Scientist: The target is the acid stress chaperone HdeA from Providencia: MKKYFVIGAVITSLASMSAMAADKKDEAKPVAEWTCEEFLAIDDNFYPTAVGVGELLTKKDKVEDAVLDVDGIQTITPLVIDACKKDTKANFVEQVKKAKQ

The starting design is a 68-residue minibinder: MMRAEELIRFFRNLEERYKDRKPIVAEIFKYIADKVAEIKARSKDEEEFERYARGFYRLKNMVIRALQ

In silico complex, binder last:
Amino acid sequence: MKKYFVIGAVITSLASMSAMAADKKDEAKPVAEWTCEEFLAIDDNFYPTAVGVGELLTKKDKVEDAVLDVDGIQTITPLVIDACKKDTKANFVEQVKKAKQ
Amino acid sequence: MMRAEELIRFFRNLEERYKDRKPIVAEIFKYIADKVAEIKARSKDEEEFERYARGFYRLKNMVIRALQ
């Protein structure tokens, strides 16, 4: 009748889900390298802002190309969201580029 | 009058707000702040900067509304 505790004590060490803690130092991944999964995981209220950065990343390195079209960003944002939901492994900036075409 | 320092500070403050909890979101604001600084450095005068920065002020307003 002395089957106390040994099994329970071993199981309670499962509280060490600190494997997640090894990942809390997320290196800042440049937006150019984002997958659609990473884009979709940000707060919904920032989706248009992220699409704006994606649009800037589709442009050449000219000062004239730095002109940001906020109305265009808002128009394509739902298209980018829908495309990314259909292919979460796709590159985010490439989906923005396709939505502009 | 649009000022580069005001615009950069706004996005830098947001980058710092998110860098520890949501570094992926912080990358958005980092890129925007860096881009405004680049445009300021490459613009030949204040008028050219204001022309290219106008969209970034509209973006700032969109972000403000998203935070409400």

How does it sit?

Colleague: Mostly on its second and third helices. Binder I24, I28, Y31 and I32 line a hydrophobic stretch that includes target W34, V53, L56 and L57, while binder Y18, V25, F29 and L67 gather around target F46. Binder K22 and R42 form salt bridges with target D43 and D61, respectively. All structures and binding effects here are computed, not measured, and may be mistaken.

Scientist: Does predicted binding go down with Y52L/F56Y?

Colleague: No, it goes up, and this becomes the running best. On the binder's third helix, L52 keeps target V63 and E64 but gives up V67. Y56 still lies against target L56 and L68, and adds a hydrogen bond to the target A66 backbone, which phenylalanine's side chain cannot make. That may help, though the two changes share the credit.

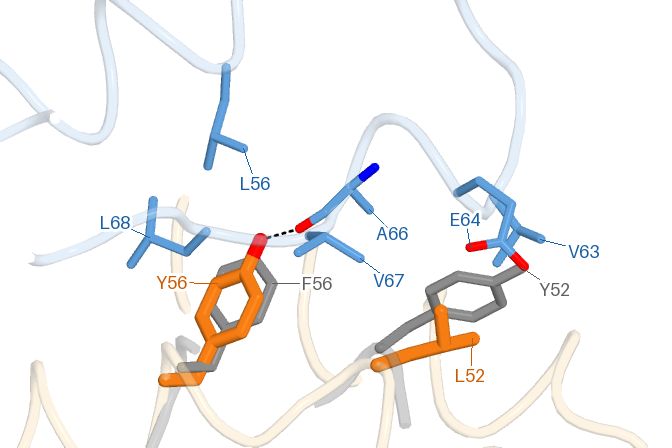
Y52L/F56Y near target L56, V63, E64, A66 and L68, with old side chains gray, new ones orange and target residues blue. Only one of the repeated predictions is pictured each time, with dashes for its possible hydrogen bonds; the text counts only contacts that most of the models share.

Scientist: Building on that, what is the expected affinity change for P23I/I32V?

Colleague: A large decrease. Both are in the binder's second helix. I23 retains target E27 and A28 but loses D26, and the shorter V32 only grazes target T49 and V53, where isoleucine rested against V53. Proline may also help shape the start of this helix.

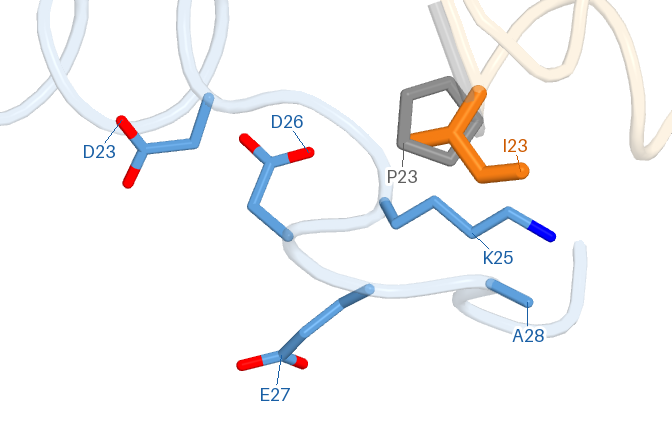
P23I beside target D26, E27 and A28.

Scientist: I only want mutants predicted to improve binding. Does K35Y/R42V qualify?

Colleague: It doesn't; predicted binding falls. Binder Y35 adds target L56 to lysine's contact with A66, while V42 stays against target V63 but loses arginine's hydrogen bond to the D61 backbone. Contacts also slip near the start of the second helix, so extra aromatic surface brings no net benefit here.

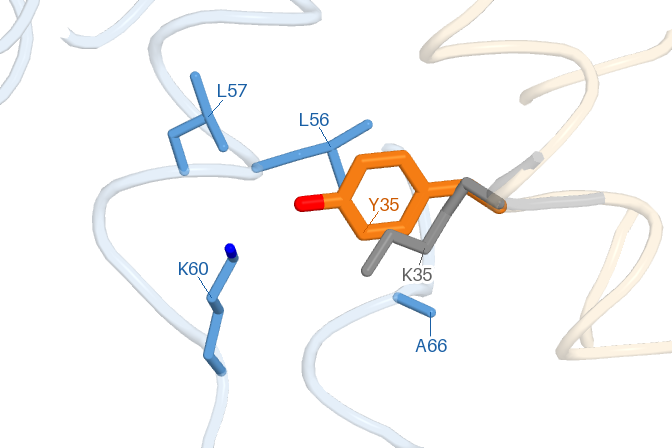
K35Y near target L56 and A66.

Scientist: Does I28M/L59W weaken binding?

Colleague: Yes, sharply, in the prediction. Binder M28 adds target F46 to W34, T49 and A50. On the third helix, W59 spreads beyond target T49 and L68 to G52, V53 and L56. Touching more need not mean fitting better: tryptophan may crowd the interface, and binder R42 loses its hydrogen bond.

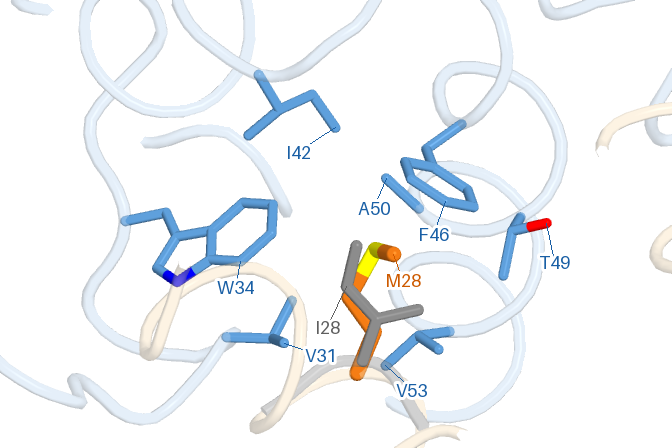
I28M among target W34, F46, T49 and A50.

Scientist: What should I expect from I32K/L52M?

Colleague: A large predicted loss. No reliable bound arrangement emerges, so there are no new contacts to read. Binder I32 lies against target V53, and L52 against target V63 and E64. Burying a lysine charge beside a valine is a plausible cause, but methionine's part is unknown.

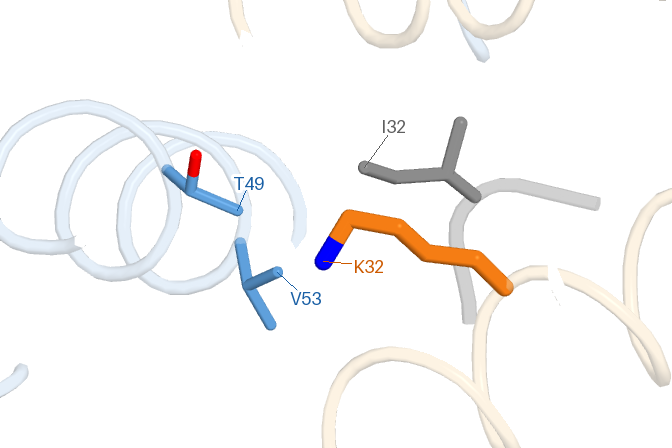
I32K with target T49 and V53.

Scientist: Does I39F/R42D count as an improvement?

Colleague: No, computed binding drops steeply. Binder F39 meets only target A66, as isoleucine does, and binder Y56 loses some contact with that alanine. D42 gives up both the target D61 backbone and V63. Aspartate may be too short to reach, and the new ring may be too bulky.

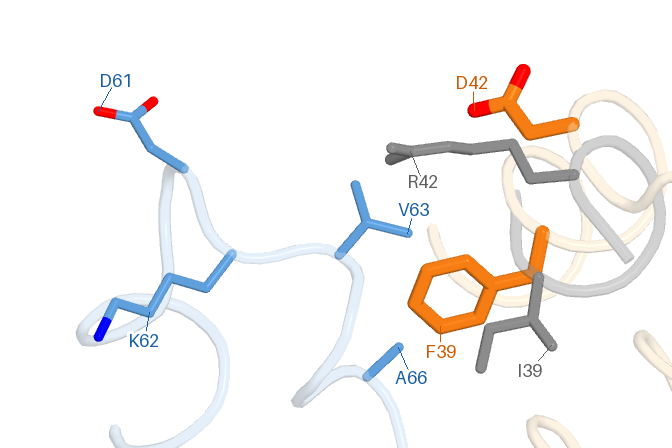
I39F/R42D near target D61, V63 and A66.

Scientist: Is binding lower with E27K/V63A?

Colleague: Yes, it is predicted to be much lower. Binder K27 gains a hydrogen bond to the target A28 backbone but leaves target K29, possibly through charge repulsion. Alanine at binder position 63 drops valine's faint contact with target F46 and T49. Binder P23 and I24 also lose contacts, suggesting that the start of the second helix sits less snugly.

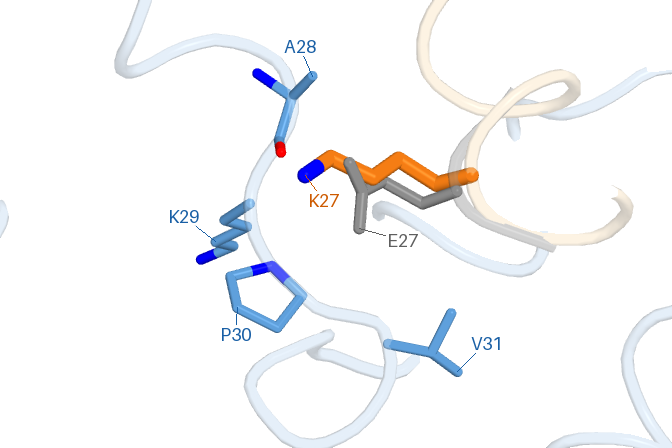
E27K beside target A28 and K29.

Scientist: How is affinity expected to move with R42Q/Y56V?

Colleague: Hardly at all, so the running best stays. Neither new side chain holds a steady contact, and the hydrogen bonds to the target D61 and A66 backbones both go. The binder shifts, bringing its I24 against target I42 and its L59 against target G52, which may compensate. Neither bond seems indispensable.

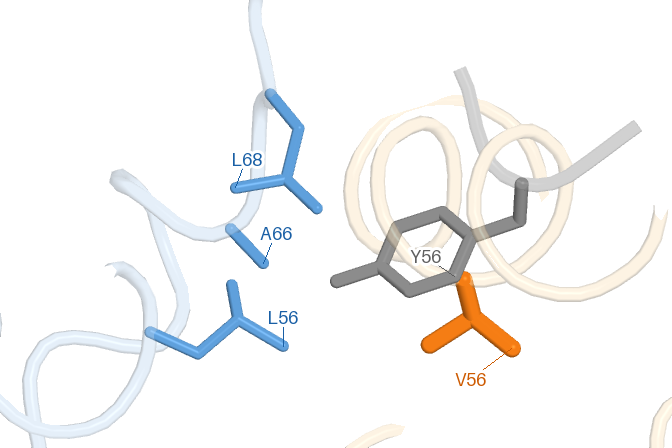
Y56V with target L56, A66 and L68.

Scientist: Would F29Y/Y56I make the cut?

Colleague: No, predicted binding is far weaker, and the binder finds no convincing placement. In the running best, its F29 touches target F46, and its Y56 covers target L56, A66 and L68. Since valine at 56 is tolerated in the previous mutant, I suspect the hydroxyl added at 29, in hydrophobic surroundings, but nothing isolates it.

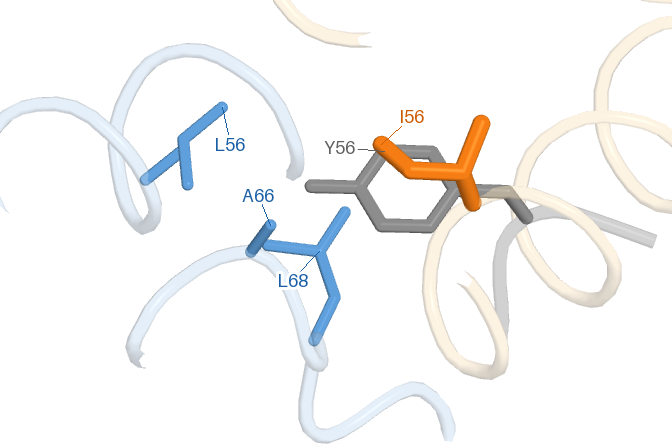
Y56I with target L56, A66 and L68.

Scientist: Does K22L/R51K reduce binding?

Colleague: Yes, the predicted reduction is large. K22, in the loop before the binder's second helix, pairs with target D43; leucine loses that salt bridge and finds nothing in its place. Binder position 51 has no lasting target contact with either side chain, so the lost charge pair is the likelier explanation.

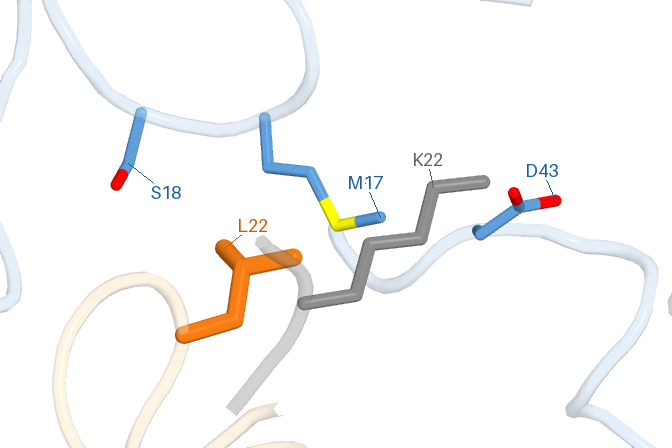
K22L near target D43.

Scientist: What is the affinity forecast for Y31V/M62H?

Colleague: A large decrease. Binder Y31 spans target V53, L56 and L57, whereas valine reaches only V53. On the third helix, methionine and histidine both just brush the area around target P48 and Q74. Uncovering the two leucines probably matters more.

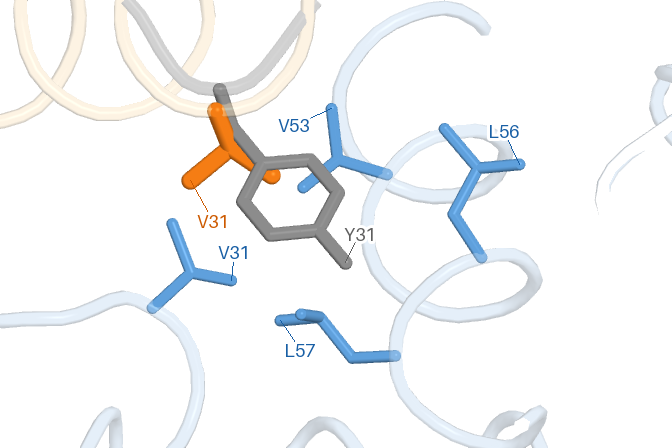
Y31V facing target V53, L56 and L57.

Scientist: Does Y18F/L67N qualify as a gain?

Colleague: It doesn't; modelled binding goes down. F18, in the binder's first helix, keeps target F46. Near the binder's end, N67 trades leucine's contact with that ring for a hydrogen bond to target N45, while binder A66 loses its own backbone bond to N45. One polar contact thus replaces another, apparently at the cost of hydrophobic cover.

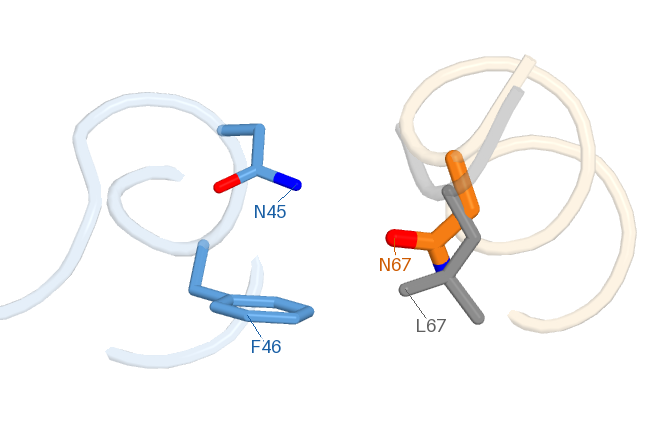
L67N beside target N45 and F46.

Scientist: Does binding fall with I28M/K35F?

Colleague: Yes, it is predicted to fall. Binder M28 trades target W34 for F46, and F35 moves from target A66 to L56, which binder Y31 stops touching. The two rings may compete for that leucine. Both mutants carrying M28 lose ground, hinting that branched isoleucine fits better, though each has a second change.

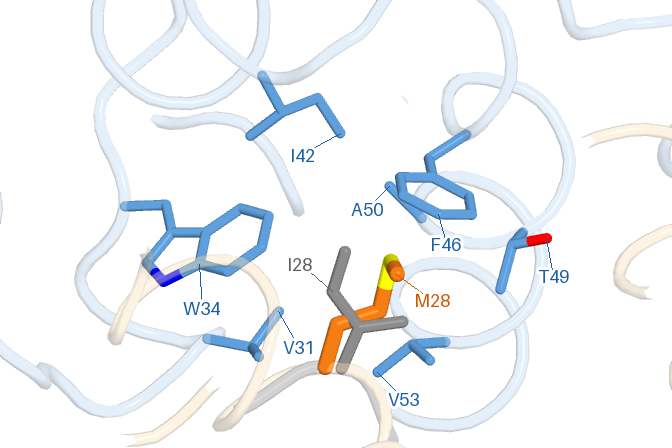
I28M with target W34, F46, T49 and A50.

Scientist: Which way does expected affinity go with R58M/L67W?

Colleague: Down, by a lot. On the binder's third helix, M58 keeps target V70 but cannot form arginine's salt bridge with target D71. W67 touches target F46 just as leucine does, with no new partner for its bulk. Lost charge pairing, crowding or both could be responsible.

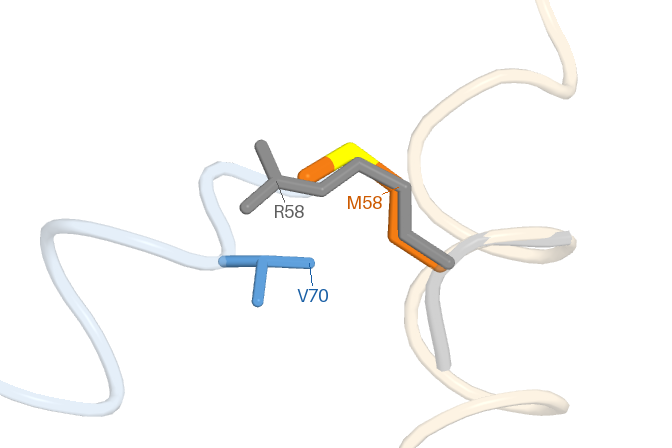
R58M near target V70, with the old binder laid onto the new pose.

Scientist: Does E27Y/Y31V meet my bar for improvement?

Colleague: No, predicted binding declines sharply. Binder Y27 leaves target A28 and K29 for P30 and V31, and valine at binder position 31 again misses target L56 and L57. Both mutants with that valine fare badly, which supports a need for reach there without proving it.

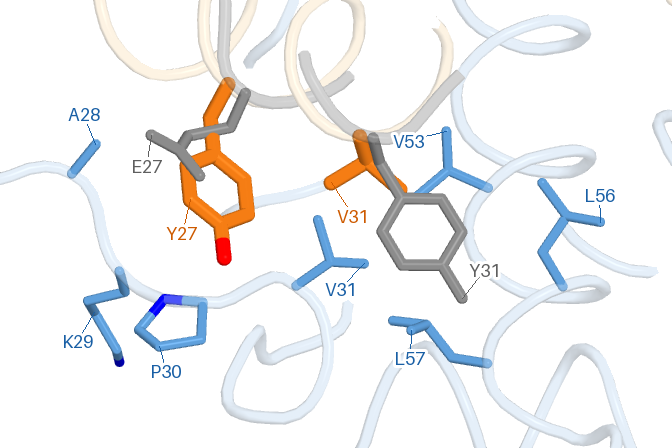
E27Y/Y31V with target A28, K29, P30, V31, V53, L56 and L57.

Scientist: Is Y31F/I39Y a step down in binding?

Colleague: Yes, a big one in the prediction. Binder F31 preserves the contacts with target V53, L56 and L57. Y39 adds target V63 to A66, but binder Y56 loses its hold on that alanine, hydrogen bond included. As with I39F, a ring at 39 may crowd this corner, although the missing hydroxyl at 31 could also contribute.

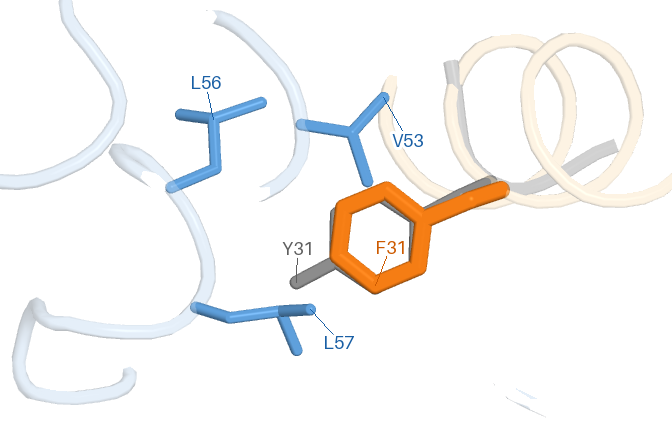
Y31F against target V53, L56 and L57.

Scientist: What affinity change is expected for I24R/R42E?

Colleague: An increase, making this the running best. Binder R24 keeps isoleucine's contacts with target W34 and E38, adds D26 and I42, and hydrogen bonds to the target K25 backbone, with a further backbone bond involving target D26. Arginine's long, positively charged side chain plausibly suits this partly hydrophobic, partly acidic patch. Binder E42 keeps target V63 but loses the bond to D61. The new contacts point toward R24, though neither change appears alone.

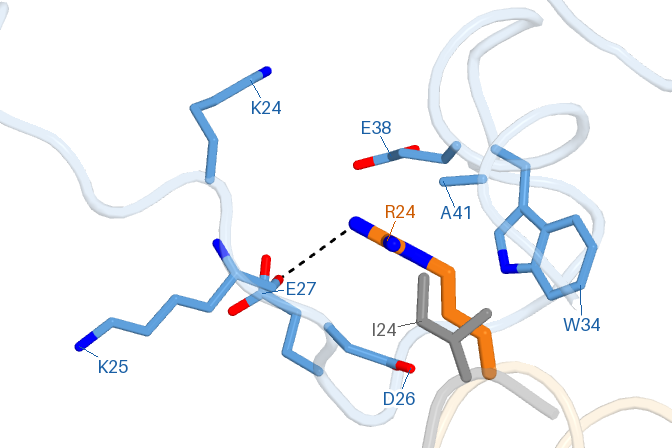
I24R among target K25, D26, W34 and E38.

Scientist: Which design comes out best overall?

Colleague: The one carrying I24R/R42E/Y52L/F56Y. It is predicted to bind better than the start, with a confidently modelled interface: MMRAEELIRFFRNLEERYKDRKPRVAEIFKYIADKVAEIKAESKDEEEFERLARGYYRLKNMVIRALQ

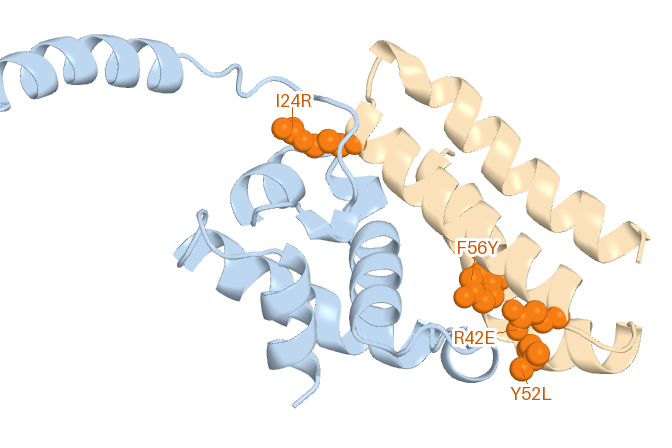
The final complex, target pale blue and binder pale orange, with side chains that differ from the start as orange spheres.

Scientist: So what does this target want from a binder?

Colleague: The changes all come in pairs, so single-position lessons are inferences. The predictions favor a closely fitted hydrophobic center: binder I28 against target W34, T49 and A50, I32 against target V53, a ring at 31 reaching target L56 and L57, and L59 against target T49 and L68. Binder Y18, V25, F29 and L67 should keep target F46 covered.

Around that center, they favor binder K22 and R58 pairing with target D43 and D71, binder P23 and E27 along the target's D26 to K29 loop, and arginine at 24 reaching the same region. Tyrosine at 56, alongside leucine at 52, offers a useful but apparently optional backbone hydrogen bond, and position 42 need not be positive.

They disfavor charge at binder position 32, shortening 31 or 32, removing the salt bridges at 22 and 58, and putting aromatic bulk at 35, 39, 59 or 67, even when it touches more of the target.